Q: What surface of the target does the binder cover?

A: The target is an acetyltransferase from an unclassified Moritella. The binder, a 68-residue miniprotein, covers a patch of strands bordered by helices and loops, with aromatic, aliphatic and charged side chains. All structures and binding effects here are inferred by computation, not observed.

Q: These are the sequences.

Target: MSSLNIRVLNKEDWAIYKELRLLSLQDSPDSFGSSYEHEVLFANEEWVSRLDPDNRAKYARPLIAELNGVAIGLAWGMLHSPCDKTAHLYQMWVSSRVRGQGVGRLLLNKIIEWAKNCGLDYIYLAVTTTNMAAVHLYKTIGFEPCGSSERLREISVLSVQPMRLKLCANVASQTL

Starting binder: FTPRDEREAKERFKKLKEQIKKLFGDEEELEKLFKRERKGSPDEIDYYYALLKLYDILEKLKKKKKKK

In silico complex, binder last:
């Protein structure tokens, strides 16, 4: 029986996070503004610092998905300021070996849970317009376009579409 | 993280630094903190961690000023 686990990354996970992030950039270069060629050059301290929960830890939710102990997916929820009412989704990726098995939906649902528990109003993301699987997932969850598409990178022909999901407040508001 | 997102994040960073300097006035100590904590990065989470660090610096400076 397969064992799928989604958990929060901490700074002790820096090495497995580095491995998975670099794999995602090699596997899906068109999904991210950053690149493998750039991030492979980071010192280990930079990888640790992405996961270091100083007094800013309450503003980020880095998740890893593991299947039978093997890292197979990433997602980051993040605020841009202490007063934000919008969470931003970054680094969303699922290994091609397990796509179509609902891992991306489970990762996103955990970010949605976190955002609701924080009392946020929205989740925001930008998705490459040619990534039909990701666009489909986000639309199915209820994300809607919110603004004009723009280039993925300064010299890229690829475009990204901003999308936004409005969050329902708490269970008390749904008494009916 | 698009080139427009990067430009907007850099502008927020600049504005927040100016706000902290204006409120507290001791730029030498602030520049030491910014230099130690800031690293160049092409990824959005690194930029936004830097912005969140500036908010933390602001809170610490407010507590120091209140104690005096």
């Amino acid at each position: 029986m397969s064992s799928l686990n989604i958990r929060v990354l901490n700074k002790e996970d820096w090495a497995i996070y580095k491995e998975l992030r670099l794999l995602s950039l090699q596997d899906s270069p068109d999904s991210f503004g950053s690149s493998y060629e750039h991030e492979v050059l980071f010192a280990n301290e930079e990888w640790v610092s992405r996961l270091d929960p100083d007094n800013r830890a309450k503003y980020a939710r880095p998740l890893i998905a593991e299947l039978n102990g093997v890292a197979i997916g990433l997602a980051w929820g993040m605020l841009h300021s202490p007063c934000d009412k919008t969470a931003h989704l970054y680094q969303m990726w699922v290994s091609s070996r397990v796509r179509g098995q609902g891992v991306g939906r489970l990762l996103l649902n955990k970010i949605i849970e976190w955002a609701k528990n924080c009392g946020l109003d929205y989740i925001y993301l930008a998705v490459t317009t040619t990534n039909m699987a990701a666009v489909h997932l986000y639309k199915t969850i209820g994300f809607e376009p919110c603004g004009s598409s723009e280039r993925l990178r300064e010299i890229s022909v690829l475009s990204v579409q901003p999308m936004r999901l409005k969050l329902c407040a708490n269970v008390a508001s749904q008494t009916l | 993280f698009t080139p427009r997102d990067e430009r907007e994040a850099k502008e927020r960073f600049k504005k927040l630094k100016e706000q902290i300097k204006k409120l507290f006035g001791d730029e030498e100590e602030l520049e030491k903190l910014f230099k130690r904590e800031r690293k160049g990065s092409p990824d959005e989470i690194d930029y936004y961690y830097a912005l969140l660090k500036l908010y933390d610096i602001l809170e610490k400076l407010k507590k120091k000023k209140k104690k005096k």

The best design so far is the reference, and each variant changes that binder. If S41D/D43L/D46A were built, would it beat the reference?

A: Probably not; it is predicted to fall short, with no reliable pose. Binder D43, in the loop before helix 3, forms a salt bridge with target R21, and binder D46 another with target R50. Leucine and alanine cannot pair with arginine, which may explain it. Binder S41 only grazes the surface.

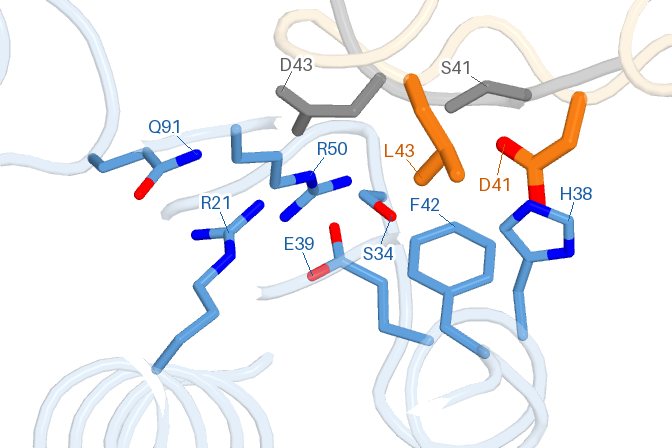
D43L and S41D near target R21, R50 and Q91, with old side chains gray, new ones orange and target residues blue. In every panel, a dashed line is a polar contact in that particular model; the discussion ignores those that don't recur across predictions.

Q: Does T2E/E44D/I45R leave binding better or worse?

A: Worse, by prediction, and the placement is uncertain. Binder I45, on helix 3, rests against target W76, M78 and Y90, likely a poor home for a charge. T2E also puts an acid where threonine hydrogen-bonds to target E150, and E44D shortens a side chain touching target Y90.

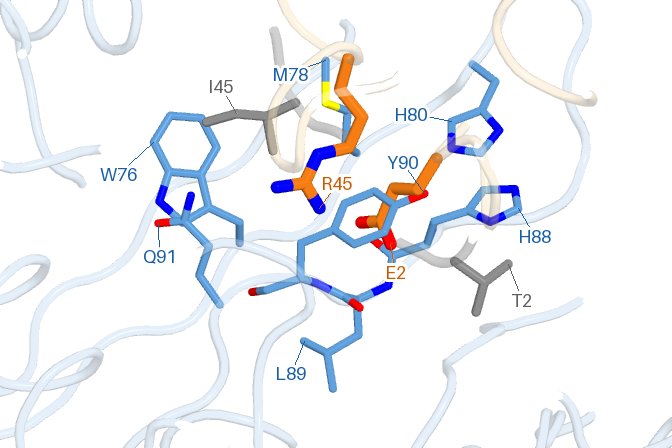
I45R and T2E overlaid on the reference pose, with target W76, M78 and Y90.

Q: Would R12M/Y48S/K53R outcompete the reference?

A: Plausibly not; they are modelled as evenly matched, so the reference stays. Binder S48 still touches target M78 and hydrogen-bonds to target H80, perhaps compensating for the lost ring. Binder R53 sits near the like-charged target R56, while position 12 hardly engages either way.

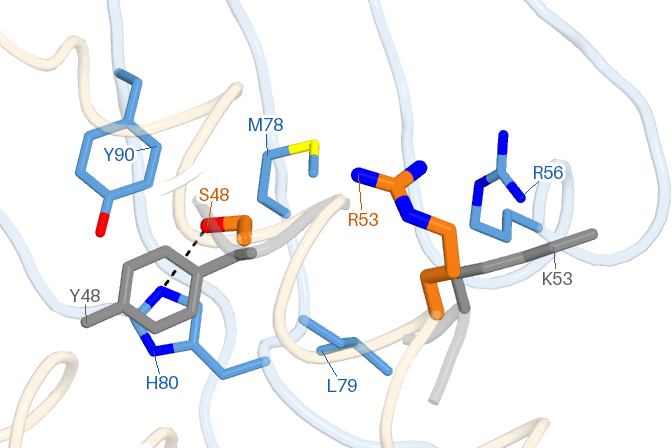
Y48S and K53R beside target R56, M78 and H80.

Q: True or false: with R12Y/L52M, the binder no longer binds as well.

A: True, it is predicted to bind less well, without a settled pose. Binder L52 nestles against target R56, Y59 and S81, where the longer methionine may fit poorly. The bulky tyrosine on binder helix 1 could equally be responsible.

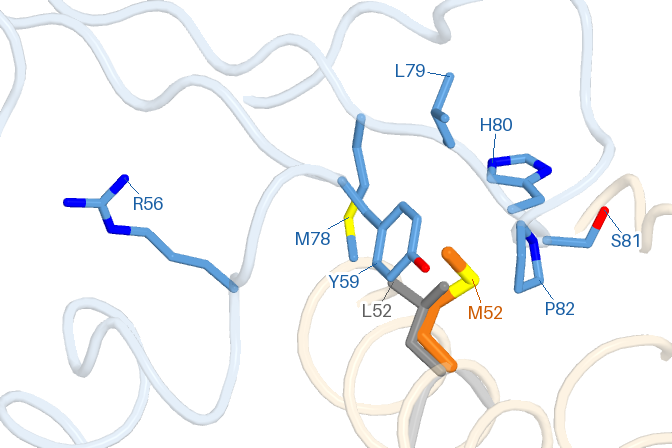
L52M among target R56, Y59 and S81.

Q: Would E44Y/Y55Q beat the reference?

A: Probably not; it is expected to fall short and finds no dependable position. Glutamine removes the binder ring lying on target S81 and P82, and tyrosine at binder 44 may crowd target Y90.

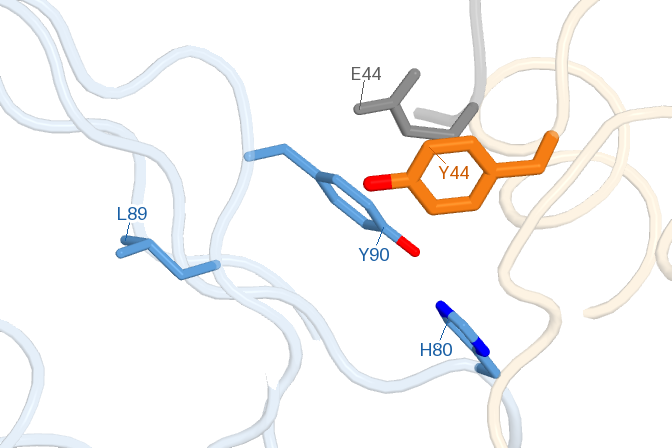
E44Y overlaid on the reference pose, near target H80 and Y90.

Q: Tell me whether R4Y/E44I/I45A binds better or worse.

A: Worse, in the prediction, with the pose unresolved. Binder R4 gives up the charge that pairs with target E150, and E44 loses its acid. Alanine is probably too small to cover target W76, M78 and Y90 as isoleucine does.

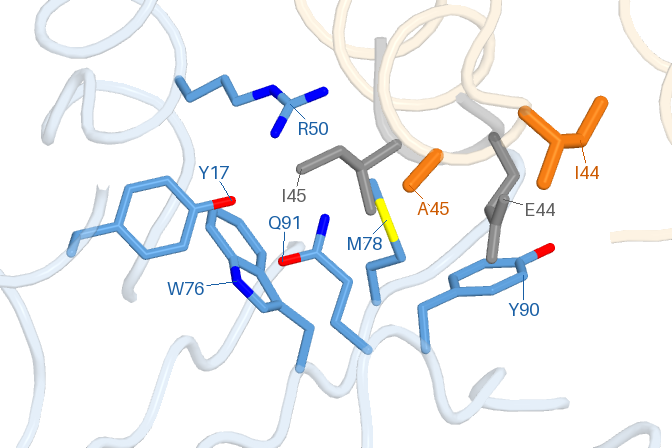
I45A and E44I near target W76, M78 and Y90.

Q: Would P42M/D43A/D46L win a competition with the reference?

A: No, it is predicted to lose, and it docks unconvincingly. Both acids facing target R21 and R50 again become nonpolar, suggesting that this basic edge favors polar partners. The binder proline against target H38 goes too.

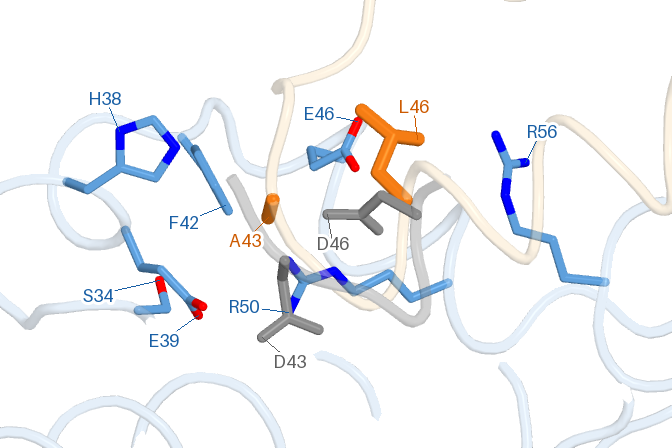
D43A and D46L near target H38, E39 and R50.

Q: True or false: I45L/K53H weakens binding.

A: False; predicted binding is about equal, and the reference stands. Binder L45 keeps target W76 and M78 and trades Y90 for R50, so a similar hydrophobe apparently serves. Binder H53 only brushes target R56, suggesting that the lysine's contact there matters little.

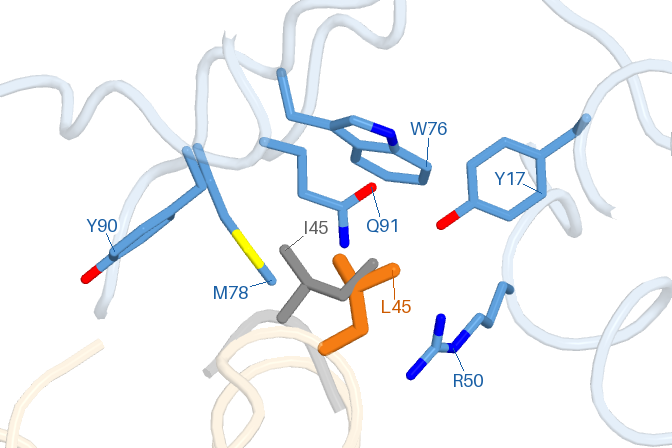
I45L with target R50, W76, M78 and Y90.

Q: If L52Q/Y55F were built, would it come out ahead?

A: Probably not; it is computed to trail, with no trustworthy pose. Glutamine is longer and more polar than the leucine against target Y59 and S81, while phenylalanine drops a hydroxyl near target P82. The contacts don't reveal which matters.

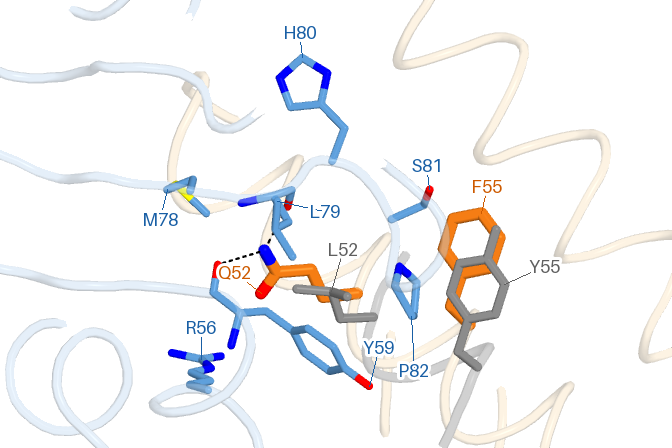
L52Q and Y55F beside target Y59, S81 and P82.

Q: Is P42N/K53I better or worse?

A: Neither; modelled binding looks about equal, so neither change is kept. Binder N42 merely skims target S34 and H38, where proline leans on H38. Isoleucine takes over lysine's contact with target R56, so binder 53 seems not to need a charge.

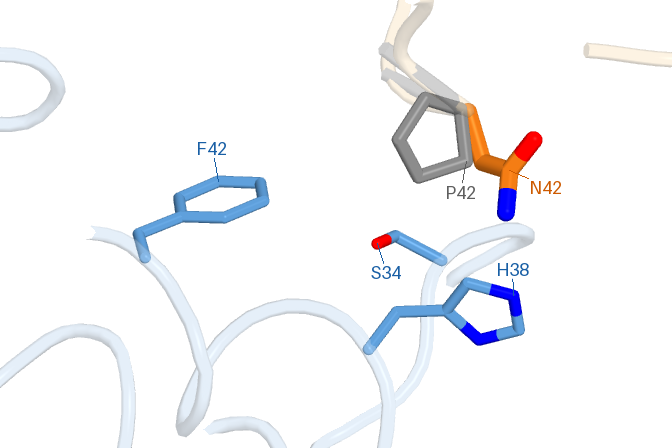
P42N near target S34, H38 and F42.

Q: Would F1M/P42K/D43Q outcompete the reference?

A: Yes, it is predicted to, and it becomes the reference. Binder Q43 lies against target H38 and F42, while binder E44 inherits the old aspartate's salt bridge to target R21 and hydrogen bond to Q91. Binder M1 touches lightly and K42 has no lasting contact. The rearranged loop may help, but no change is tested alone.

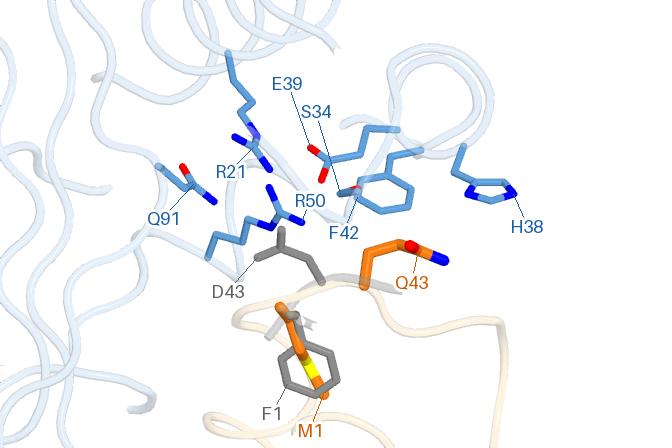
D43Q and F1M, with target R21, H38, F42 and Q91.

Q: True or false: with K35E/Q43E/Y49H, the binder no longer binds as well.

A: False; it is predicted to bind better and is the new reference. Binder E43 bridges target R21 and R50, a plausible gain despite nearby target E39. Binder H49 covers less than tyrosine but keeps target W76 and M78, and binder E35, on helix 2, makes no steady contact. On helix 1, binder R7, E8 and R12 gain bonds to target E150, H80 and D84, respectively.

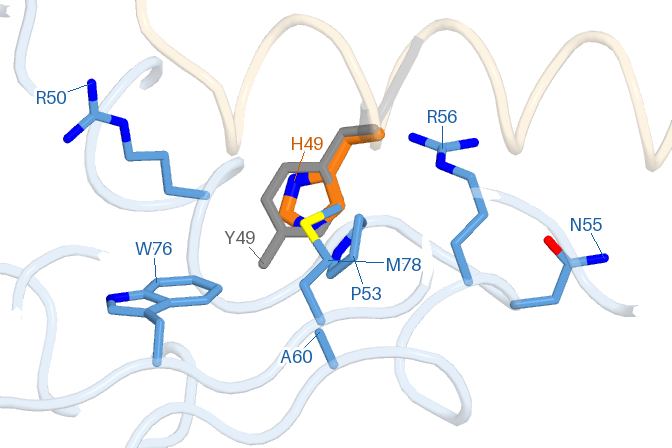
Y49H among target R50, R56, W76 and M78.

Q: Would I45E/D46S/Y48E beat this reference?

A: Probably not; it is predicted to fall far short, with no credible pose. Acids replace binder I45 and Y48, which cover target W76, Y90, M78 and H80, and serine forfeits the salt bridge to target R50. Burying charge on that largely nonpolar surface is likely costly.

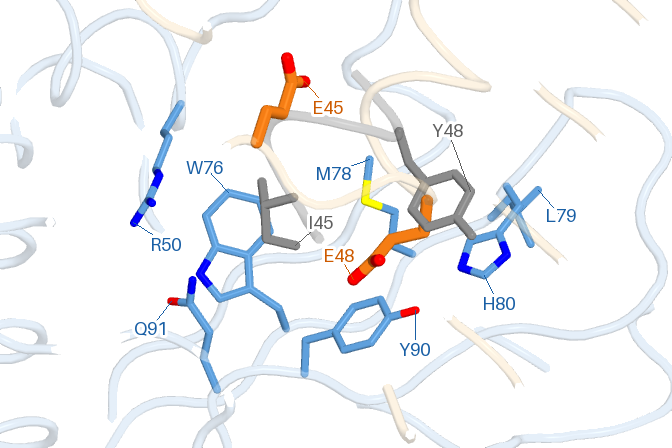
I45E and Y48E overlaid on the reference pose, with target W76, M78, H80 and Y90.

Q: Does E8L/R12K/D46E leave binding better or worse?

A: Much worse, by prediction, and the pose is uncertain. Leucine cannot keep binder E8's hydrogen bond to target H80. The other changes preserve charge but alter shape, possibly upsetting binder R12's bonds to target S81 and D84, or binder D46's to target R50.

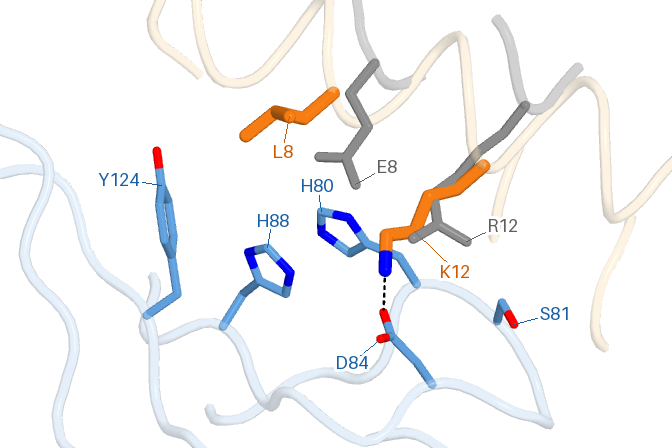
R12K and E8L near target H80, S81 and D84.

Q: Would L52N/D56E outcompete the reference?

A: Yes, it is expected to, and both changes carry forward. Binder N52 stays against target Y59 and S81 and adds a hydrogen bond to the backbone of target L79; its short amide may fit where methionine and glutamine would not. Binder E56 trades aspartate's hydrogen bond with target N55 for one with Y59, plus a salt bridge to target K58. Either change could drive the gain.

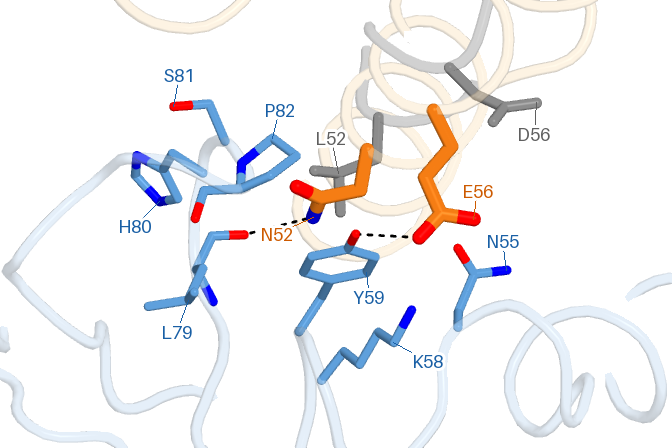
L52N and D56E with target K58, Y59, L79 and S81.

Q: True or false: T2L/L23T/E27K weakens binding.

A: True; predicted binding is far weaker, with no clear placement. Binder T2 only grazes target G33 and L152, and binder L23 and E27 have no regular target partner, so the contacts don't explain it.

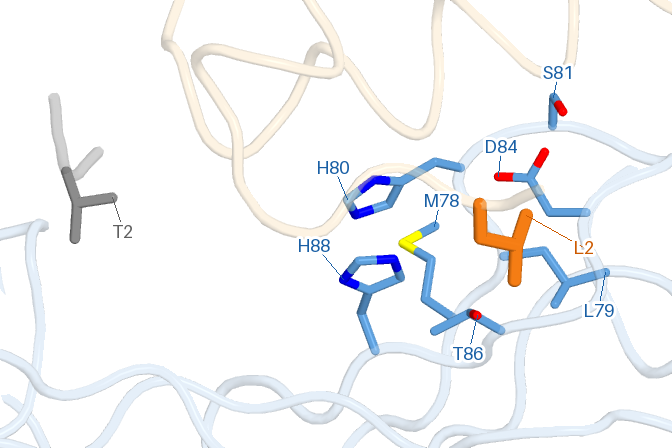
T2L overlaid on the reference pose, with target H80, D84 and H88.

Q: If M1Y/R4F were built, would it beat the reference?

A: Probably not; it is predicted to fall far short. Binder Y1 reaches target F32, L89 and A126, but binder F4 loses arginine's salt bridge to target E150 and hydrogen bond to Y124. Binder E56 also lets go of target K58. These losses seem to outweigh the new contacts.

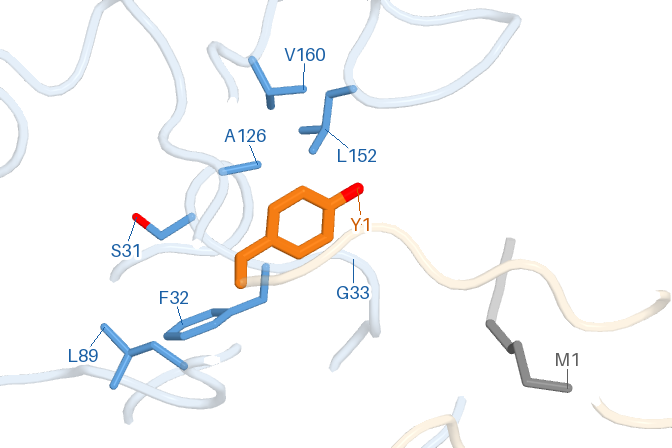
M1Y near target F32, L89 and A126, with the old binder overlaid on the new pose.

Q: Which design is best overall?

A: The one carrying F1M/K35E/P42K/D43E/Y49H/L52N/D56E relative to the start. It is predicted to bind far better, with a confidently modelled interface.

Its sequence: MTPRDEREAKERFKKLKEQIKKLFGDEEELEKLFERERKGSKEEIDYYHALNKLYEILEKLKKKKKKK

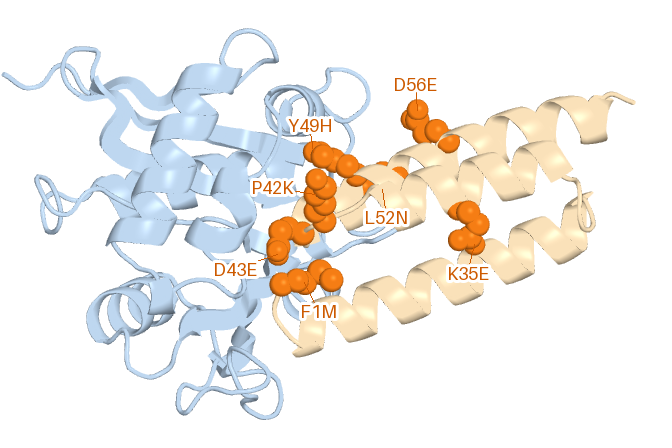
The final complex, target pale blue and binder pale orange, with side chains that differ from the start as orange spheres.

Q: What does this target want from a binder?

A: The predictions favor a hydrophobic center with polar partners around it. On binder helix 3, they favor isoleucine or leucine at 45 against target W76 and M78, histidine beside it at 49, aspartate at 46 for target R50, and tyrosine at 55 on target P82. Asparagine at binder 52 suits the backbone of target L79, and glutamate at 56 suits target K58 and Y59.

The loop before that helix does well with glutamate at binder 43, which ends up hydrogen-bonded to target S34 and H38. On helix 1, the predictions favor arginines at 4 and 7 for target E150, glutamate at 8 for target H80, and arginine at 12 for target D84. Binder 42 and 53 appear tolerant.

They disfavor charged or tiny side chains at binder 45, nonpolar ones at 43 and 46, and aromatics at 4. Since changes always come in groups, each single-position preference remains an inference.